The surface this binder covered on methionine aminopeptidase from a Phycisphaerae bacterium was made mostly of loops, offering a mix of aromatic rings, charged side chains and exposed backbone. The binder was a helical miniprotein of 86 residues. All the structures and binding outcomes described here came from computational prediction, and none was measured.

Target sequence: MAASLAERRAGSKGPVAEGGGDTERRMPIILKSRREIELMRRAGKVAFDILQAMKQAAVPGVRTIDIDELARDRMEAVGARSTSRNYPTYKPGEGYPGYTCISVNEEVIHGIPGPRTLREGDIVTLDLALTYEGFCADTAITIPIGAVSPAAARLLEVTRESLDLAIANIRPDRWWSEIARLIQGNVERAGFSVVREFVGHGVGRSMHEDPKVPNFVTNEQVQSNFKIRPGMTFAVEPMVVMGRRDVEMMPDSWTVVTRDGLPAAHFEHTIAVTPDGADILTDGRPARL

Starting binder: SDFENYLLNSNMTDLAQLKFLMQFIKYILKNGKKLTEEEREELRDIYKESDEATKTEETAVMQILIKEAIELLDKYGPVVIESLKE

In silico complex, binder last:
């Protein structure tokens, strides 16, 4: 074995605020023109309309695969393509098997659509990622199935509020860590926890591009921090768990669950940064092309 | 590699990437009957170091271990996966 863990740690000092090694690792963030943003809004409207159809179908007694097949058919009908389907993994030939991600209760994200039947009292996250006419859109909602517990209802409310708070506070020249702190603070003040394993991300012609868009702040997050600028397009997607933040990946290599078995919620929009703030691309408003 | 491309194009943090790699290391150890004891010890060592790093969450340490884990999984993973198709 080469260097010990302690030796590697000693040689890899943390970031400095200014002029340190992290400034040399600044990744290019692709800025989108007003026309490109309108093309992204067109993809966002397609994603919104399909997500609404999925929401309408998500009632007690329905299997998550039934909702996924509805989304598949709608995407095919309009010429959209799932960016989740066949997403690669370590195992050759074992790409992601669904067209969407449908995560129930303790499933935080990337739940594989299948025979699981929705029941009254469940909460379900519907997560749709697609490309349409050269641009991607990524959006998600968590909805109650029938009557849910007061604790679950509060989890949904707080998670949606955290997304709304983030979007309302996005401004050019702010650092993303300022927004992430608002998300984390709102969640933790309610007694819930922010998932740290997954983050929001740049969205454009590729589903995942720079920057990484965390829902939390750590002492070491400065390395991934960015200053918000007009023309940036990214997904903001708080993932919030009712209990402790510990999550684990299921043996299927996709589904992420809470370790304590308590429910999780996930809300997501793709947004564009304008000179005046954030513009939601996945809220159903039509493009102006 | 396909695996490296997966991680680079994902919304996973360093913490998530390392935890994900640890799961695959465990899978390879469980199913890699043709691995030598030396190869198994390499995988067990990186697993143990990675497990500790996920508790401290030190970014630079995790990034080093991510790179090392990918190298080992690229080396041993395909052989084990292929043998399981028999």
């Amino acid at each position: 074995m080469a260097a010990s863990l302690a030796e590697r740690r000693a040689g890899s000092k943390g970031p400095v605020a200014e002029g340190g090694g992290d400034t040399e690792r600044r990744m290019p963030i692709i800025l989108k023109s007003r026309r490109e943003i309108e093309l992204m809004r067109r993809a966002g409207k397609v994603a919104f309309d399909i997500l609404q159809a999925m929401k309408q179908a998500a009632v007690p007694g329905v299997r998550t695969i039934d909702i996924d097949e509805l989304a598949r058919d709608r995407m095919e009908a309009v010429g959209a393509r799932s960016t989740s389907r066949n997403y690669p993994t370590y195992k050759p030939g074992e790409g992601y098997p669904g067209y969407t991600c449908i995560s129930v209760n303790e499933e935080v994200i990337h739940g594989i659509p299948g025979p699981r039947t929705l029941r009254e009292g469940d909460i379900v996250t519907l997560d749709l990622a697609l490309t349409y006419e050269g641009f991607c859109a990524d959006t998600a909602i968590t909805i109650p199935i029938g009557a849910v517990s007061p604790a679950a209802a509060r989890l949904l409310e707080v998670t949606r509020e955290s997304l709304d708070l983030a979007i309302a506070n996005i401004r050019p020249d702010r650092w993303w860590s300022e927004i992430a702190r608002l998300i984390q603070g709102n969640v933790e003040r309610a007694g819930f926890s922010v998932v740290r394993e997954f983050v929001g991300h740049g969205v454009g012609r590729s589903m995942h591009e720079d920057p990484k868009v965390p829902n939390f702040v750590t002492n070491e997050q400065v390395q991934s921090n960015f200053k918000i600028r007009p023309g940036m397009t990214f997904a903001v997607e708080p993932m919030v768990v009712m209990g402790r933040r510990d999550v684990e990946m299921m043996p299927d290599s996709w589904t992420v669950v809470t370790r304590d078995g308590l429910p999780a919620a996930h809300f997501e929009h793709t947004i564009a940064v304008t000179p005046d703030g954030a513009d939601i691309l996945t809220d159903g408003r039509p493009a102006r092309l | 590699s396909d695996f490296e491309n997966y991680l680079l194009n994902s919304n996973m943090t360093d913490l998530a990437q390392l935890k994900f790699l640890m799961q695959f290391i465990k899978y390879i150890l469980k199913n890699g009957k043709k691995l030598t004891e030396e190869e198994r010890e390499e995988l067990r060592d990186i697993y143990k170091e990675s497990d500790e790093a996920t508790k401290t969450e030190e970014t630079a340490v995790m990034q080093i271990l991510i790179k090392e884990a990918i190298e080992l999984l690229d080396k041993y993973g395909p052989v084990v996966i292929e043998s399981l198709k028999e």

At the start, the binder loop from Ser10 to Thr13 lay along target residues Arg196 to Val199 and Lys212. Binder Phe3, Tyr6, Phe24 and Tyr27 gathered around a second target loop, Tyr87 to Lys91, while binder Phe20 and Gln23 rested on target Met249. Each binder mutant was compared with the reference, meaning the best design up to that point.

Asn11Tyr, Val61Ile and Tyr76Leu together were predicted to weaken binding. Binder Asn11 had hydrogen-bonded to the backbone of target Val199 and sat against His201, whereas binder Val61 and Tyr76 had no lasting contact. The mutant could not be placed reliably on the target, so its contacts were unknown. A tyrosine ring may have been too bulky for position 11, though the other mutations could have contributed. The starting design remained the reference.

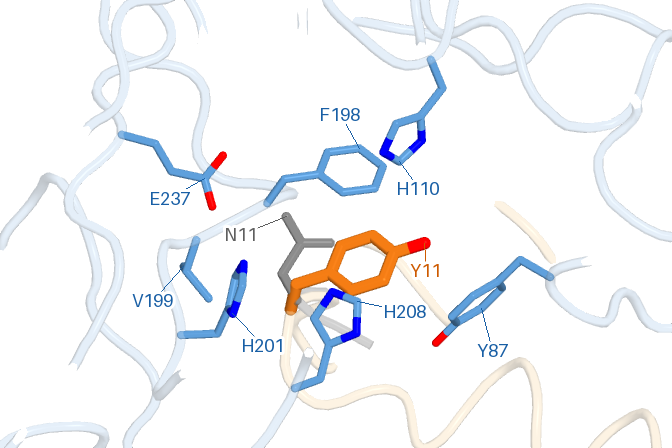
Asn11Tyr, with the old side chain in gray, the new one in orange, and target residues including Val199, His201 and His208 in blue. Only one of the repeated predictions is pictured each time, with dashes for its possible hydrogen bonds; only those that persist from model to model count as bonds in the text.

Judged against the reference, the Ala16Gly mutant had a far firmer predicted hold. Binder Ala16, in helix 2, had pressed against target Glu197, which glycine only grazed. Elsewhere, binder Ile64 and Glu68 picked up contacts with target Arg9 and Arg8. Glycine usually costs a helix some stability, so my reading was that removing the methyl group relieved crowding where the helix passed close to the target. This mutant became the reference.

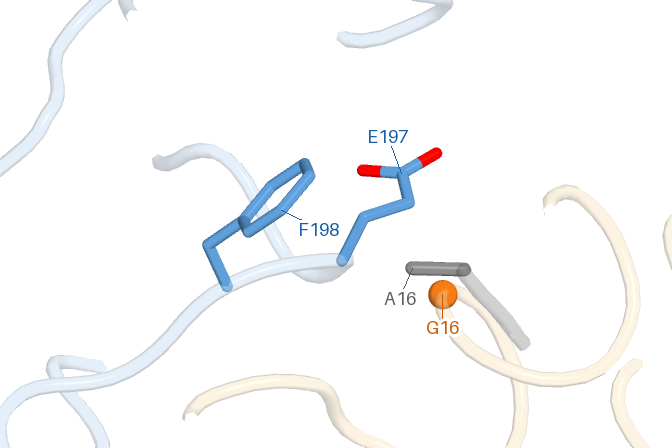
Ala16Gly beside target Glu197 and Phe198.

Predicted binding by the Ser10Glu and Thr13Lys mutant trailed far behind that of the reference. The backbone of binder Ser10 had bonded to target Lys212, and binder Thr13 had hydrogen-bonded to the backbone of target Arg196 and Glu197. No dependable pose emerged afterward. Lysine lacks threonine's short reach and hydroxyl, which offered a plausible explanation, but the two mutations were not separated. Both were dropped.

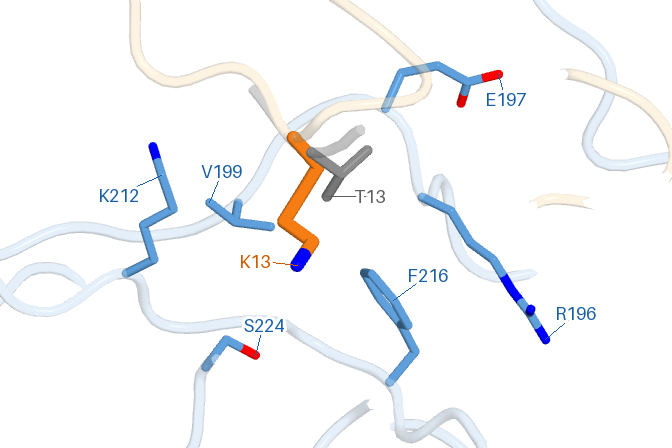
Thr13Lys among target Arg196, Glu197, Lys212 and Phe216.

With Tyr6Arg, Asn11Gly and Gln23Asn, the modelled hold was about unchanged. Binder Arg6 still touched target Pro88, but lost the tyrosine's hydrogen bond there and its packing against target Tyr87. Binder Asn23 only brushed the target's Met249 region. Binder Gly11 gave up contact with target His201 and His208 yet kept the main-chain bond to Val199, suggesting that the backbone mattered more than the side chain at this position. The reference stayed.

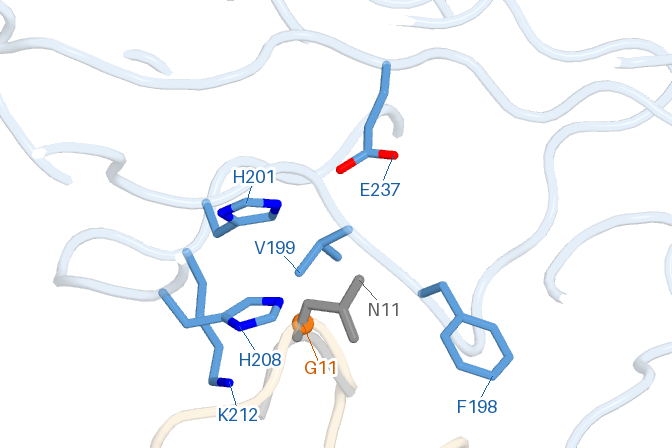
Asn11Gly near target Val199, His201 and His208.

In the computations, Met12Tyr plus Ile64Gln strengthened binding. Binder Tyr12 did what methionine had done, lying against target Phe198 and bonding through its backbone to Lys212. Binder Gln64 let go of target Arg9 and Ser12, the pose shifted, and salt bridges to target Arg8 and Arg9 disappeared. These contact changes did not explain the gain. Both mutations were carried forward.

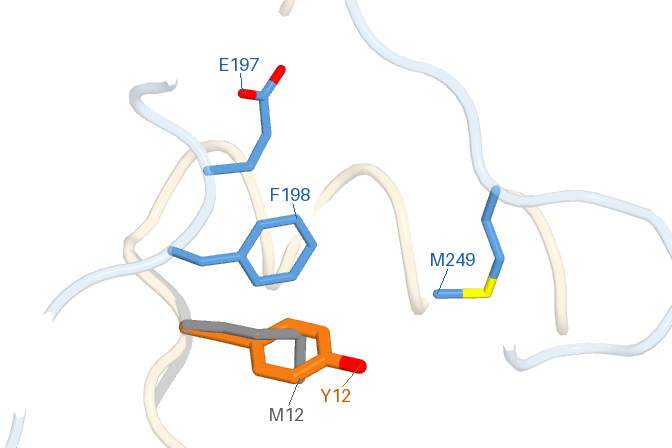
Met12Tyr with target Glu197, Phe198 and Met249.

Against this new reference, the mutant combining Tyr12Met and Gly77Ile was predicted to hold neither more firmly nor more loosely. Binder position 12 kept the same partners, and Ile77 in helix 4 found no stable one. As the pose moved, binder Tyr6 gained a hydrogen bond to target Pro88 while binder Asn11 lost its side-chain bond to target Val199. Either methionine or tyrosine seemed able to cover target Phe198. Neither mutation was kept from this mutant.

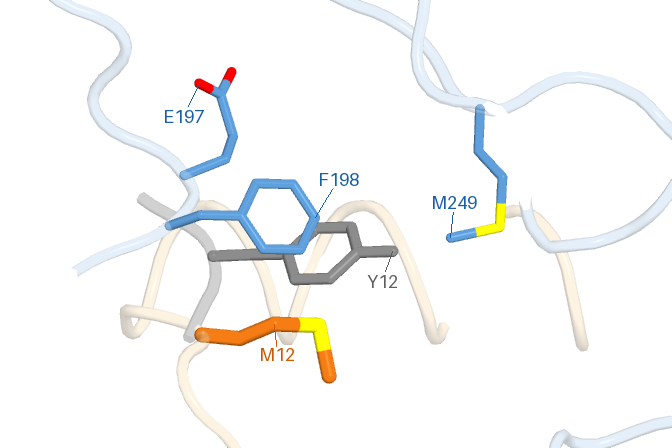
Tyr12Met beside target Glu197, Phe198 and Met249.

Computed binding by the Tyr12Met, Phe24Ala and Leu73Tyr mutant surpassed that of the reference. Binder Ala24 still touched target Tyr90, and binder Tyr73 reached over from helix 4 to pack against that residue and hydrogen-bond to its backbone, where leucine had made no steady contact. The smaller residue at 24 may have made room for the new ring, although no mutant isolated this. Contacts at binder position 12 were unchanged, while binder Lys19 and Phe20 gained packing against target Met249 and Thr89, respectively. All three mutations entered the reference.

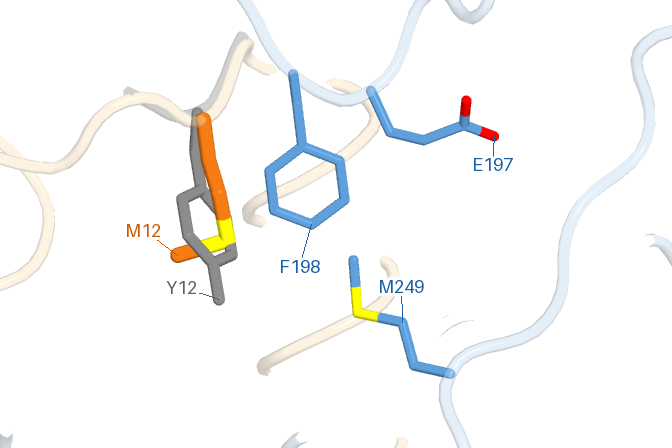
Tyr12Met shown with target Glu197, Phe198 and Met249.

With Asn9Ser, Phe20Val and Tyr27Thr, the predicted hold loosened. Binder Phe20 had spanned target Thr89, Tyr90 and Met249, but valine reached only Met249. Binder Tyr27 had covered target Tyr90 through Pro92, whereas threonine scarcely met Tyr90. Binder position 9 was marginal either way. The short, branched replacements probably left too much of this target loop uncovered, and the reference stood.

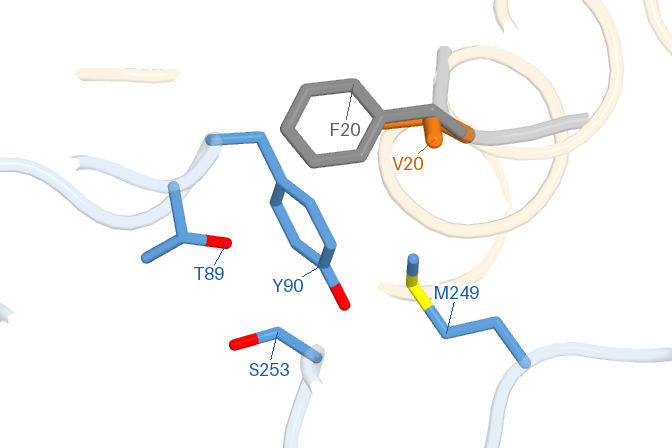
Phe20Val near target Thr89, Tyr90 and Met249.

The combination of Phe3Tyr, Tyr6Glu and Lys19Arg was predicted to weaken binding. Binder position 3 stayed on target Tyr90, but binder Glu6 lost the contact with target Tyr87 and the hydrogen bond to Pro88. In a shifted pose, binder Arg19 preserved the salt bridge to target Glu197 while losing lysine's packing against Met249 and its bond to the Val247 backbone. Positive charge alone may therefore not have been enough at 19, though the loss could also have come from position 6. The set was discarded.

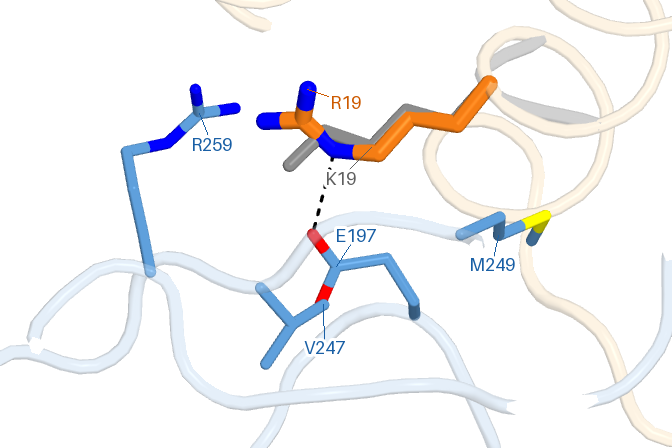
Lys19Arg with target Glu197, Val247, Met249 and Arg259, the old binder superimposed on the new pose.

Compared with the reference, the Lys19Leu, Phe20Leu and Glu58Val mutant had a far looser predicted hold, and it was not kept. It gave no trustworthy pose to inspect. Leucine at binder position 19 could not have formed the salt bridge to target Glu197, and at 20 it offered less surface for spanning target Tyr90 and Met249. Binder Glu58 had no regular partner, making the helix 2 mutations the likelier causes.

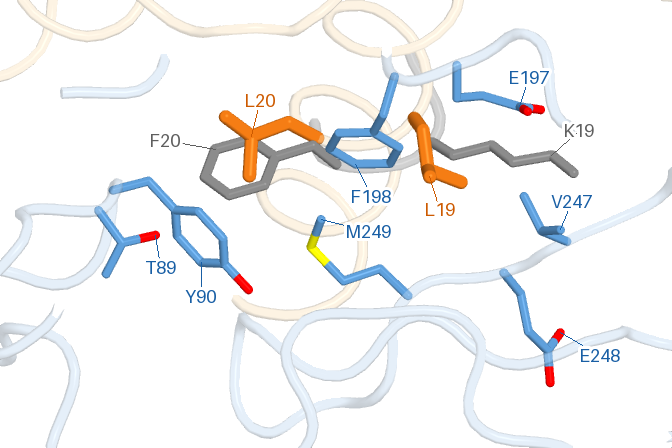
Lys19Leu and Phe20Leu among target Thr89, Tyr90, Glu197 and Met249.

Modelled binding by the Gln64Ile mutant resembled that of the reference. Isoleucine restored packing against target Arg9 and Ser12, and binder Glu49 and Glu58 regained salt bridges to target Arg8 and Arg9. Contacts with the target's N-terminal stretch thus appeared to add little, however attractive they looked. Gln64 stayed in the binder.

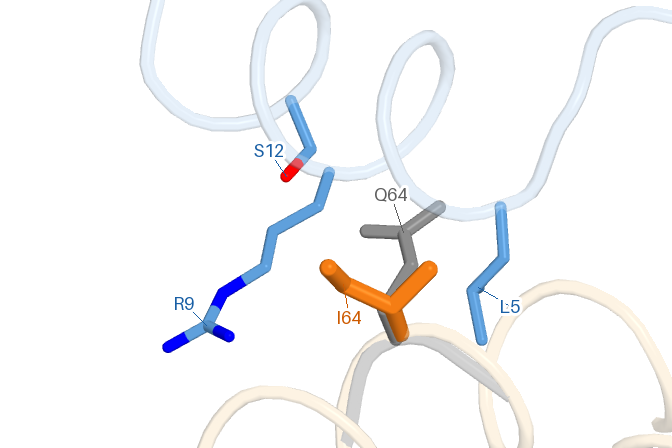
Gln64Ile with target Leu5, Arg9 and Ser12, the old binder overlaid on the new pose.

With Gly16Ser and Glu57Lys, the computed hold loosened greatly. Binder Ser16 made a new hydrogen bond to the backbone of target Glu197, but binder Lys19 lost its packing against target Glu197 and Met249 and its bond to Val247. As with alanine, a side chain at 16 may have obstructed a close fit. Meanwhile, the charge reversal at binder position 57 removed a salt bridge to target Arg245, so either mutation could have been responsible. Neither was retained.

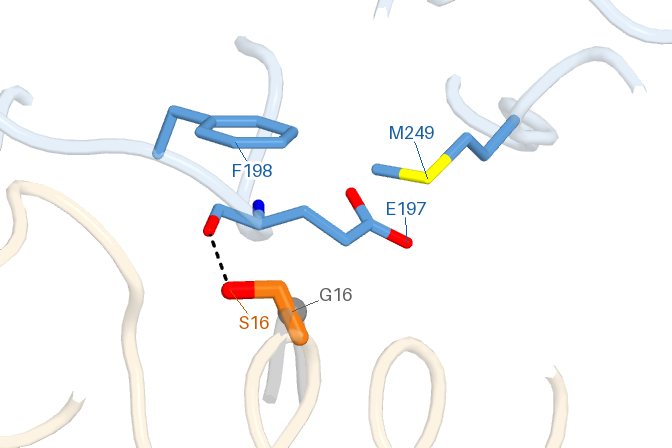
Gly16Ser beside target Glu197, Phe198 and Met249.

Leu8Asn, Gln23Met and Gly77Ile were together predicted to strengthen binding. Binder Met23 stayed against target Tyr90 and traded glutamine's hydrogen bond to the Met249 backbone for packing against Pro251. Binder Ile77 now met target Pro92, which it had not done in the earlier background. Binder Asn8 only skimmed target Arg25 and Lys212, losing a backbone bond to Arg25. Nonpolar contact with the proline rings was a reasonable explanation, but the credit belonged to the set, which became the reference.

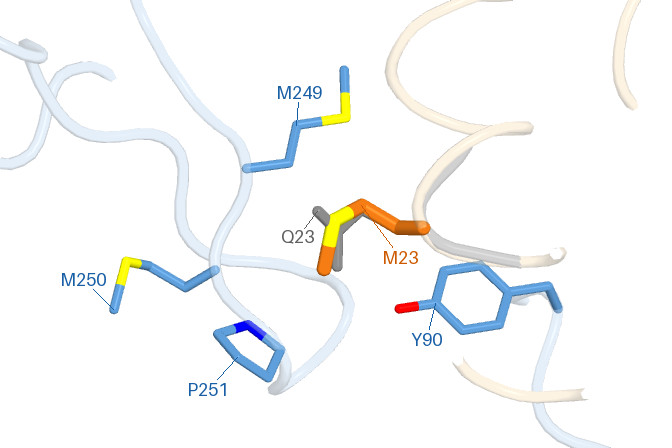
Gln23Met near target Tyr90, Met249 and Pro251.

Judged against that reference, the Asn9Leu, Thr13Val and Phe20Ile mutant had a much looser predicted hold. Valine resembles threonine in shape but has no hydroxyl, and binder Val13 kept the main-chain bond to target Glu197 while losing the side-chain bonds to the Arg196 and Glu197 backbone. Binder Ile20 retained only target Met249, and binder Leu9 remained peripheral. The pose also moved, and binder Met23 came off target Pro251. The losses at 13 and 20 probably both mattered, and the mutant was set aside.

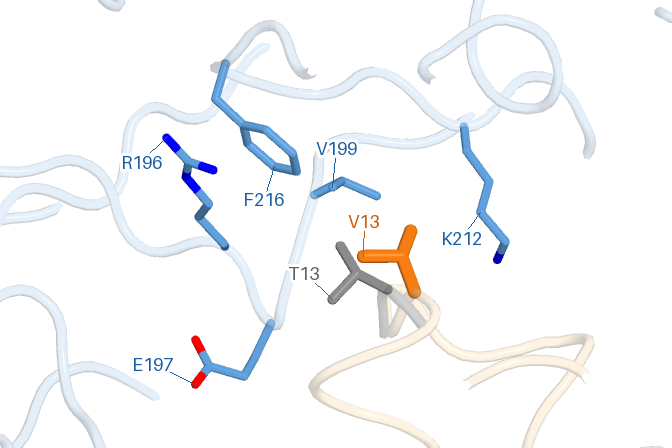
Thr13Val with target Arg196, Glu197, Val199 and Lys212, the old binder superimposed on the new pose.

Predicted binding by the Thr13Ile, Lys19Glu and Ala24Gln mutant fell far short of the reference, which stayed in place. With no reliable pose, only the old contacts offered clues. Binder Ile13 lacked the hydroxyl that had bonded to the target backbone, binder Glu19 put a negative charge where lysine had paired with target Glu197, and binder Gln24 added a polar group next to target Tyr90. Their separate effects could not be told apart.

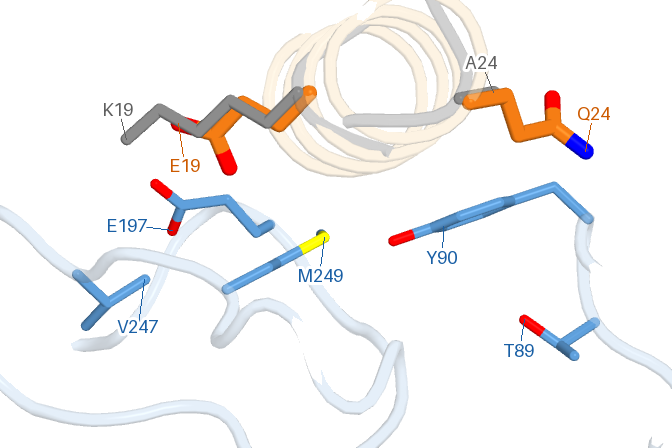
Lys19Glu and Ala24Gln with target Tyr90, Glu197 and Met249, the mutant overlaid on the earlier design's pose.

The best design overall was the reference established by Leu8Asn, Gln23Met and Gly77Ile. It also carried Ala16Gly, Phe24Ala, Ile64Gln and Leu73Tyr, and was predicted to bind far better than the start.

Final binder: SDFENYLNNSNMTDLGQLKFLMMAIKYILKNGKKLTEEEREELRDIYKESDEATKTEETAVMQQLIKEAIELYDKYIPVVIESLKE

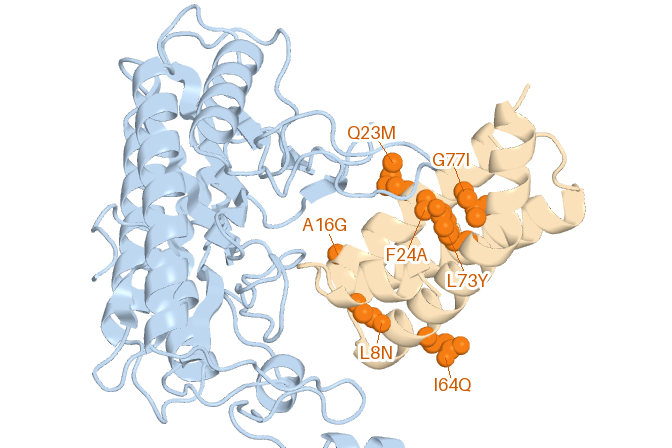
The final complex, with the target in pale blue, the binder in pale orange, and side chains that differ from the start as orange spheres.

For this target, the predictions favored a binder whose loop at positions 10 to 13 paired with the target backbone around Glu197 and Val199. They favored threonine at binder position 13 for its hydroxyl, glycine at 16 apparently for clearance, and lysine at 19 to reach both target Glu197 and the Val247 backbone. Of these, only the glycine was tested alone. Binder position 12 accepted methionine or tyrosine, and 11 tolerated glycine. Around target Tyr90, Pro92, Met249 and Pro251, the better designs placed aromatic rings at binder positions 20 and 27, alanine at 24 together with tyrosine at 73, and nonpolar side chains at 23 and 77.

The predictions argued against adding a side chain at binder position 16, removing the hydroxyl at 13, replacing the lysine at 19 or swapping the ring at 20 for an aliphatic group. More tentatively, they disfavored a bulky ring at 11 and a positive charge at 57, opposite target Arg245. Extra contacts with the target's N-terminal stretch brought no clear predicted benefit.